# Minibinder design against an actinomycete UBP-type domain

A tryptophan on a loop is the landmark of this site on the target, a UBP-type domain-containing protein from Actinomycetes. Around it lie a second tryptophan, a methionine, a leucine and a scattering of charged side chains. The binder is a 78-residue minibinder. All structures and binding effects here are computed, not measured.

Target sequence: MRDHSDHAGQAFTLRSMNGCPHAAELPTPEPSPRWETCPDCLESGQHPVQLRLCLSCGNVGCCDSSAGRHATKHAGDTGHQVMRSFQPGESWRWCYSCQSLV

Starting binder: MTKEEIYEIIEDFFENPKPSDKELKEYIKLGLEILKSLKYKVKELIKDSEKFKNATSKEDKQGTIHNVLEAIEELLNQ

Backbone model:
């Protein structure tokens, strides 16, 4: 099914082979980021290792390699299951319930 | 390493949604070796290696490998 000749630019960066129902229900266009960094990290004096963007509401939180793990806490608090990397040039998405890239 | 072998590595990663820790280490090693052979910048290789080593979660490791393999595919399509 995969054909390397069909991999043109933008379509490649959204390639996921999982049929995730939570990703199918995301708003389009994606929400604007509410913050430029993780506000919970700023409040607590922590430094985020990497940032994640909630694709349900635009919340920005730090990744699970960060001390605060605020993106995961946001998912637990809200039930929003899908986030993407908020690092420059990165487009991969993760679903917390599927525990996989989507 | 042949172009066909490189594409097989990329395909294997994208078709494996729940890789083991051993598989994650192998994917990143192979990806970085391929980037090195394609004369990818040394500073970026160090950055990607450090991201993987410092990642404590499956999502962060898989995301890092995704970025490496995506860069390889982009270079091959130029």
């Amino acid at each position: 099914m995969r054909d390397h000749s069909d991999h043109a630019g933008q379509a490649f960066t959204l390639r996921s082979m999982n049929g995730c129902p939570h990703a199918a229900e995301l708003p389009t266009p994606e929400p604007s980021p509410r913050w430029e960094t993780c506000p919970d990290c700023l409040e607590s004096g922590q430094h985020p290792v990497q940032l994640r963007l909630c694709l349900s509401c635009g919340n920005v939180g730090c990744c699970d390699s960060s001390a605060g793990r605020h993106a995961t806490k946001h998912a637990g608090d809200t039930g929003h299951q899908v986030m993407r990397s908020f690092q420059p040039g990165e487009s991969w998405r993760w679903c917390y319930s599927c525990q996989s890239l989507v | 390493m042949t172009k066909e072998e490189i594409y097989e590595i990329i395909e294997d990663f994208f078709e494996n949604p729940k890789p083991s820790d051993k598989e994650l280490k192998e994917y990143i090693k192979l990806g970085l070796e391929i980037l090195k052979s394609l004369k990818y910048k040394v500073k970026e290789l160090i950055k990607d290696s450090e991201k993987f080593k410092n990642a404590t979660s499956k999502e962060d490791k898989q995301g890092t490998i995704h970025n490496v393999l995506e860069a390889i595919e982009e270079l091959l399509n130029q």

Mutations are always in the binder, and each design is built on the running best and compared with it.

## 1. F14D

The F14D variant is predicted to bind worse and is dropped. Binder F14, in helix 1, rests against target R15. Aspartate could in principle pair with that arginine, but the variant has no reliable pose. The aromatic surface probably offers more here than a negative charge does.

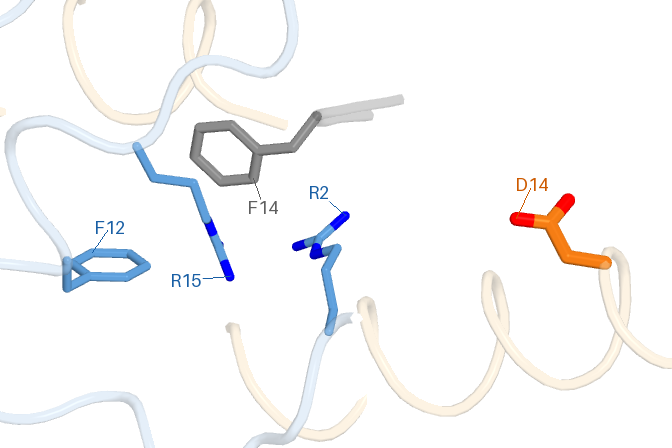
F14D overlaid on the earlier pose, with the old side chain gray, the new one orange and target R2, F12 and R15 blue. Here and below, any dashes link polar atoms that lie close in one sampled model; a bond that most other predictions lack is treated as absent in the text.

## 2. P17M

P17M is a predicted regression from the running best. This loop proline touches target N18, and with methionine the binder cannot be placed with confidence. Proline restricts the backbone, so replacing it may loosen the loop.

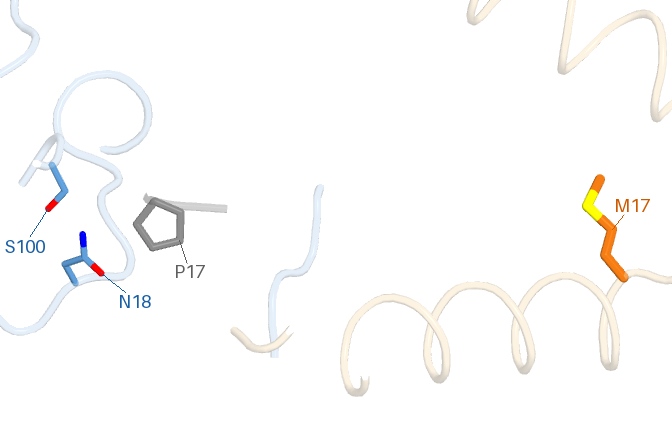
P17M overlaid on the earlier pose, near target N18 and S100.

## 3. F13W

For the binder carrying F13W, the modelled association is disfavored relative to the running best. F13, in helix 1, lies against target L101. The larger indole may not fit the same space, though the variant's pose is too uncertain to show this.

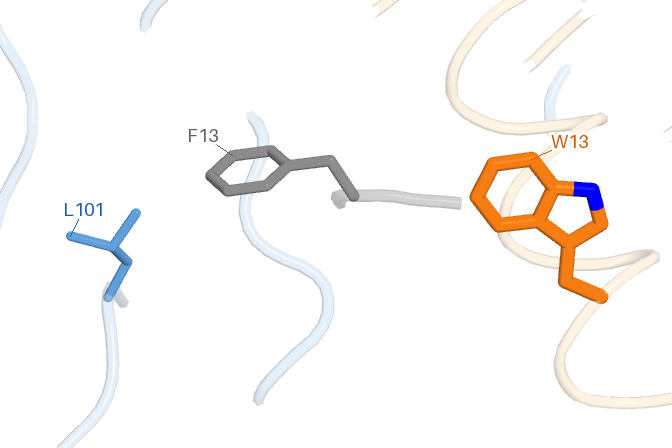
F13W overlaid on the earlier pose, beside target L101.

## 4. Y7S

The computed effect of Y7S on binding is unfavorable. Y7, in helix 1, has no lasting contact with the target, and the serine variant yields no dependable pose. The contacts do not explain the loss.

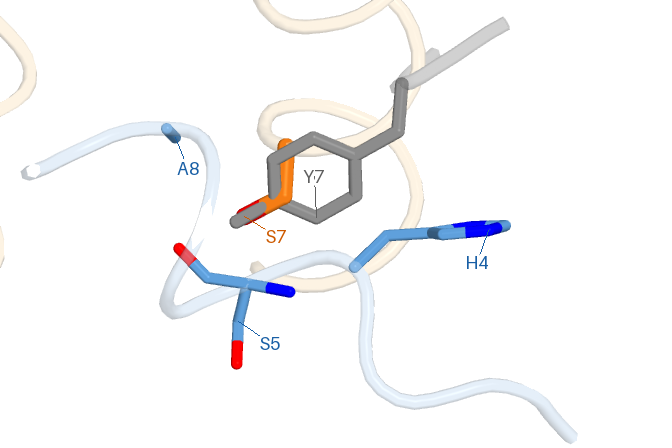
Y7S with target H4, S5 and A8.

## 5. E15Q

E15Q has lower predicted affinity than the running best, which is still the starting binder. The mutation removes a charge from a helix 1 position that does not consistently reach the target. The resulting pose is uncertain, and the cause is unclear.

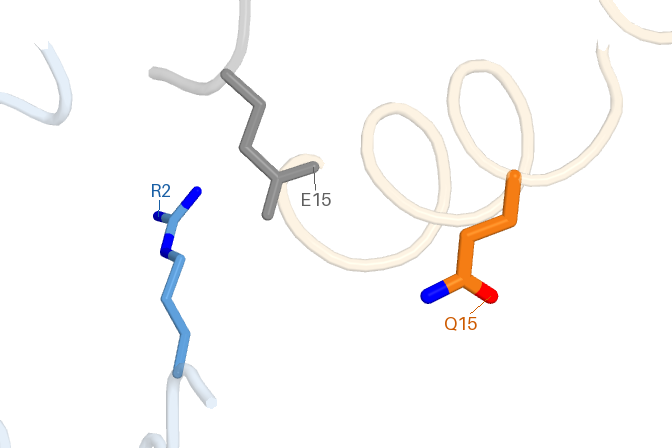
E15Q overlaid on the earlier pose, near target R2.

## 6. V42D

V42D seems to help predicted binding and becomes the running best. Neither valine nor aspartate at this helix 3 position makes a persistent target contact, and binder F13 loses its packing against target L101. Nothing in the contacts accounts for the gain, which may be indirect.

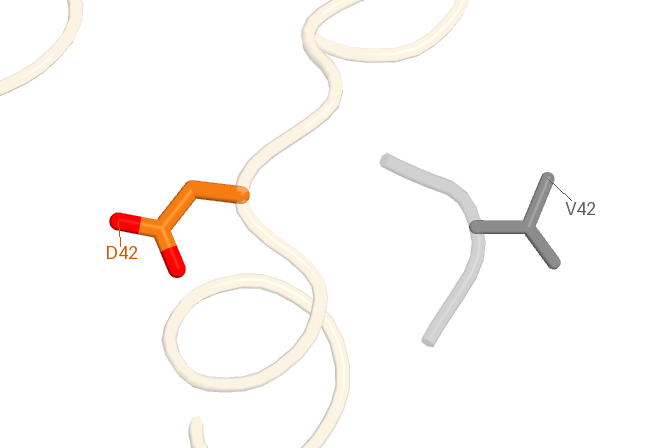
V42D, with the old binder overlaid on the new pose and no target residue close enough to draw.

## 7. E59P

The E59P variant is a keeper, predicted to bind better. E59, near the start of helix 4, touches target W94 but also sits against the like-charged D64. Proline instead nestles against target M83, W92 and W94. The pose shifts, and binder S57 gains a hydrogen bond to target D64, while binder F14 and F52 meet target F12 and V49, respectively.

Relief of repulsion and better nonpolar packing are likely reasons. Proline is also generally well tolerated in the first turn of a helix.

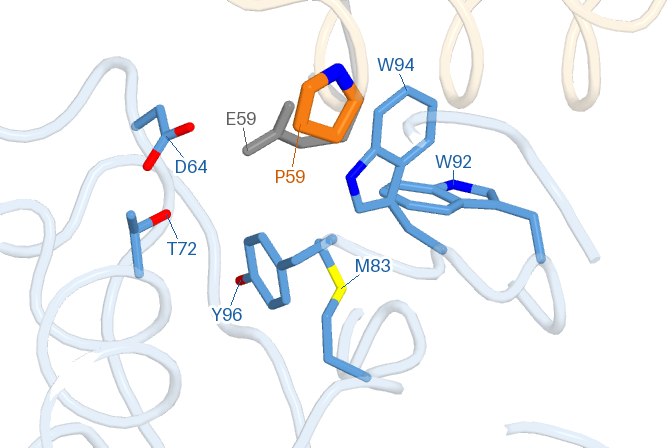
E59P among target D64, M83, W92 and W94.

## 8. D60E

D60E brings essentially no predicted change from the running best and is not kept. D60, in helix 4, forms a salt bridge with target R52 and hydrogen bonds with S65. Glutamate keeps the bridge but trades S65 for packing against target C63 and D64 and a bond to the D64 backbone. It also brings its charge near D64, and binder P59 loses target M83, so gains and losses may cancel.

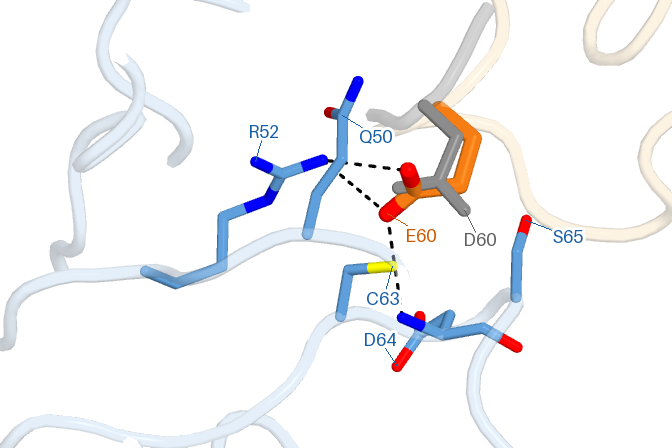
D60E with target R52, C63, D64 and S65.

## 9. E11K

With E11K, the modelled association is on par with the running best, which stays unchanged. E11, in helix 1, hydrogen-bonds to target H7 and forms a salt bridge with R15, whereas lysine holds no steady contact. Those polar interactions apparently add little net benefit.

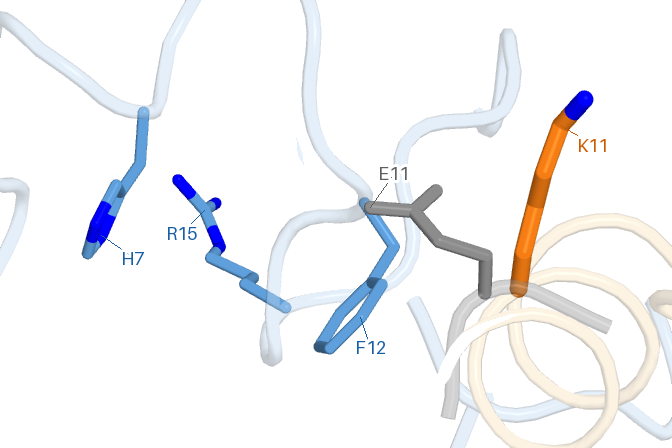
E11K with target H7, F12 and R15.

## 10. N67D

The predicted effect of N67D on binding is strongly unfavorable. N67, in helix 4, hydrogen-bonds to target E90. Aspartate stays against E90 but loses the bond. Since the size hardly changes, the likely cause is swapping a hydrogen-bond donor for a repelling charge. Binder H66 also loses contact with target F12.

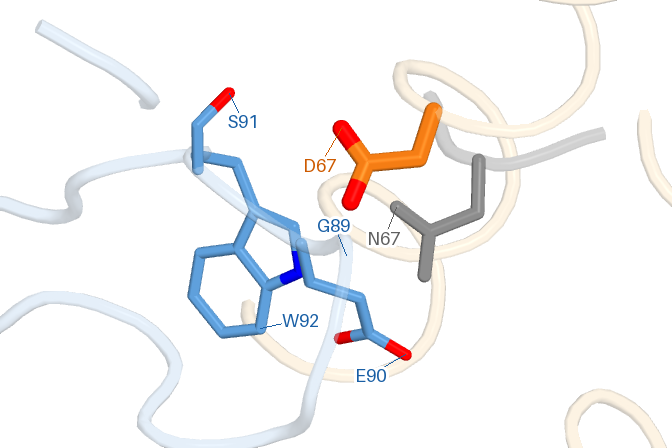
N67D beside target G89, E90, S91 and W92.

## 11. S57P

S57P has far lower predicted affinity than the running best. S57, in the loop before helix 4, touches and hydrogen-bonds to target D64. Proline has neither a hydroxyl nor a backbone NH to donate, and it may distort the loop. No trustworthy pose emerges to distinguish these explanations.

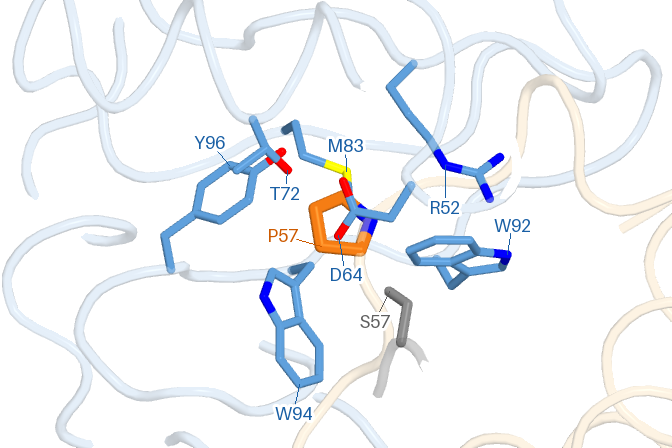
S57P overlaid on the earlier pose, with target R52, D64, M83 and W94.

## 12. F52L+K58I+H66I

F52L+K58I+H66I seems to hurt predicted binding badly. In helix 3, F52 lies against target V49, Q50 and S65, while leucine only grazes the last two. In helix 4, I58 keeps the contact with target W94, and I66 meets W92 and L101 where histidine meets F12 and W92.

The pose shifts, binder S57 loses its bond to target D64, and binder P59 leaves target M83 and W92. That disruption may explain the drop, but no single mutation can be blamed.

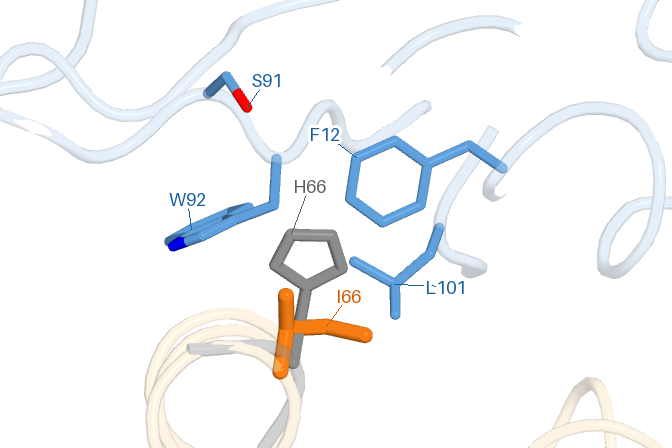
H66I with target F12, S91, W92 and L101.

## 13. E11K+K58L+H66Y

The E11K+K58L+H66Y variant is predicted to bind better, and all three mutations carry forward. K11 gives up target H7 and R15 and just brushes L14. L58 stays against target W94, and Y66 lies against W92 and L101. In the shifted pose, binder E73 gains target A11 and binder F14 loses target F12.

Leucine and tyrosine plausibly suit this nonpolar surface. E11K alone is neutral in design 9, which points toward the helix 4 pair, although neither is tested separately.

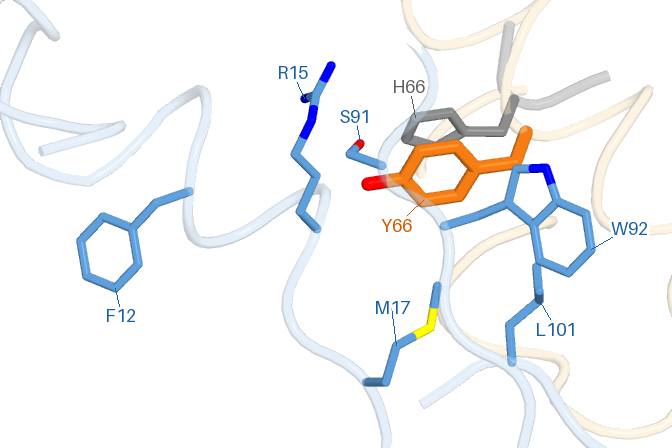
H66Y with target F12, R15, S91, W92 and L101.

## 14. K11Y+F52L+E73D

K11Y+F52L+E73D is a large predicted regression from the running best. Y11 gains a hydrogen bond to target H7 and packing with H7 and A11, but L52 loses the phenylalanine's contacts. In helix 4, the shorter D73 gives up target A11 and the R15 salt bridge, only skimming A8 and F12.

The pose shifts, costing binder S57 its packing with target D64, P59 its contact with M83, and D60 its bond to the S65 backbone. F52L also appears in design 12, which makes it a suspect without isolating it.

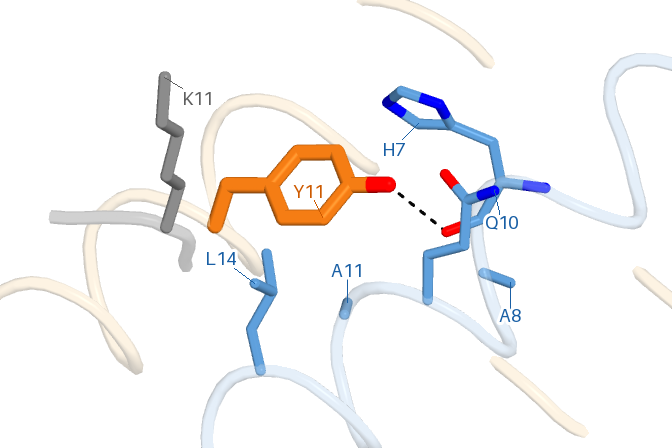
K11Y with target H7, A8, A11 and L14.

## 15. K51D

For the binder carrying K51D, the modelled association is favored, making it the running best. K51, in helix 3, forms a salt bridge with target E90 in the starting binder but by now only grazes V49. Aspartate likewise only brushes target Q50.

The larger changes lie elsewhere. Binder T56 gains hydrogen bonds to target R69 and the D64 backbone, and binder Y66 settles against target R15, while binder F52 loses its packing. The benefit therefore looks indirect, and the F52 contacts appear dispensable here.

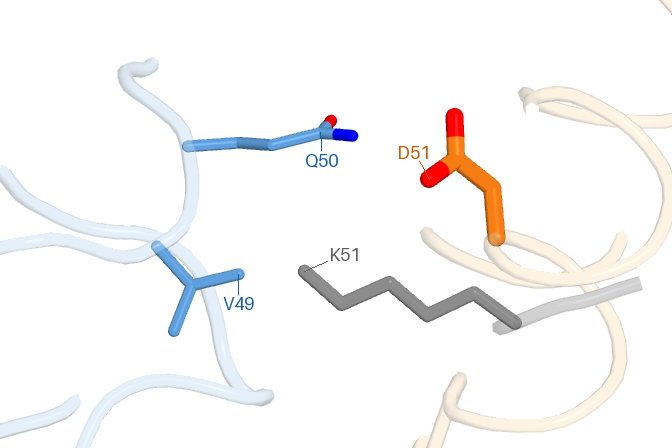
K51D near target V49 and Q50.

## 16. N67E

The computed verdict on N67E is strongly unfavorable. Glutamate reaches target W92 and the S91 backbone, but replaces the hydrogen bond to E90 with a close like charge. The contacts that binder T56 and Y66 gain in design 15 disappear, though F52 regains some packing and D48 bonds to target Q50. Both acids fare badly at position 67, suggesting that charge matters more than length.

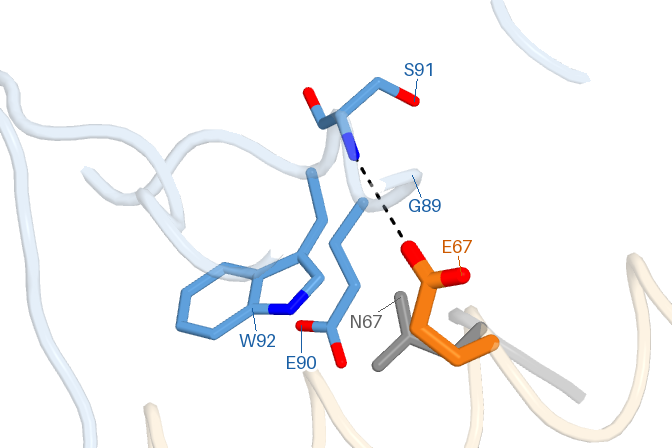
N67E beside target G89, E90, S91 and W92.

## 17. P59Y+G63I+Y66W

P59Y+G63I+Y66W has far lower predicted affinity than the running best. All three original helix 4 residues touch target W92: P59 and Y66 through packing, G63 through a backbone hydrogen bond. Y66 also bonds to target R15 and S91. Enlarging them together leaves no credible pose. Crowding around W92 is a reasonable guess, but each mutation's share is unknown.

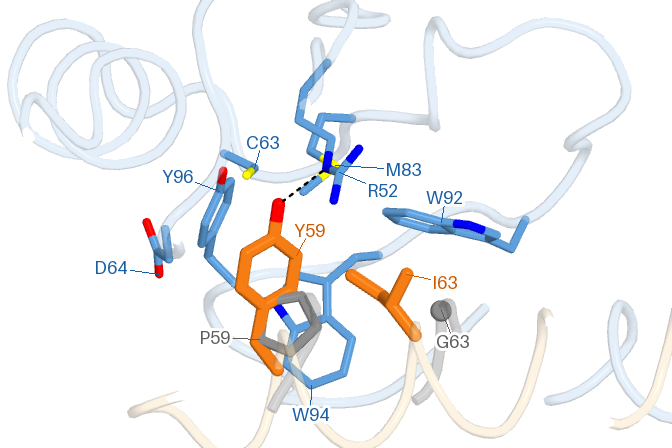
P59Y and G63I with target R52, D64, M83, W92 and W94.

## 18. P59E

P59E seems to hurt predicted binding, so proline stays. The restored glutamate touches target M83 and W94 but loses W92 and again puts its charge near D64. Hydrogen bonds from binder T56 to target R69 and from binder S57 to target D64 also vanish. This reversal supports the reading of design 7.

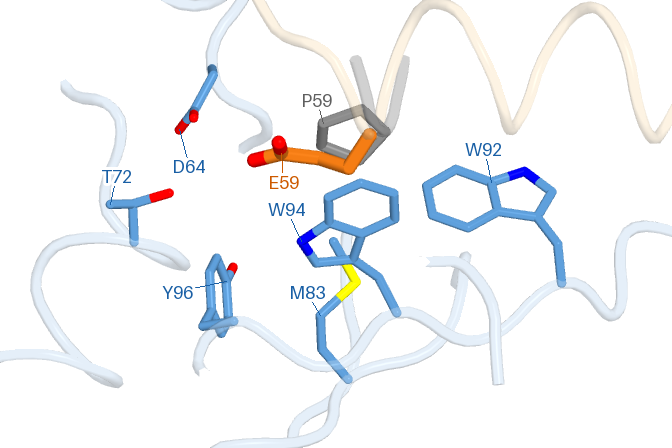
P59E among target D64, M83, W92 and W94.

## The overall best

Design 15 is the overall best, carrying E11K+V42D+K51D+K58L+E59P+H66Y. It is predicted to bind far better than the starting binder, and its interface is modelled with confidence.

Final binder: MTKEEIYEIIKDFFENPKPSDKELKEYIKLGLEILKSLKYKDKELIKDSEDFKNATSLPDKQGTIYNVLEAIEELLNQ

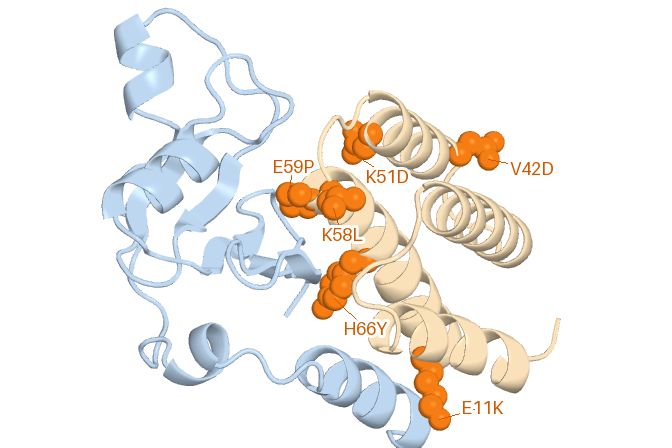
The final complex, with the target pale blue, the binder pale orange and side chains that differ from the start as orange spheres.

## What this target wants

The predictions favor an interface carried by binder helix 4 and the loop before it. The target's nonpolar patch of M83, W92, W94 and L101 is met by leucine at 58, proline at 59 and tyrosine at 66, with glycine at 63 close to W92. Of these, only the proline is tested alone.

Around that patch, the models favor small polar residues at 56 and 57 that bond to target D64, an acid at 60 for target R52, and a neutral asparagine at 67 for target E90. They also favor keeping the binder's phenylalanines at 13 and 14 and its proline at 17. Binder Y7, E15, D42 and D51 are preferred to the alternatives tried, for reasons their own contacts do not reveal.

The predictions disfavor an acid at 59 or 67, where it faces a target carboxylate, as well as proline at 57 and added bulk at 59, 63 and 66 together.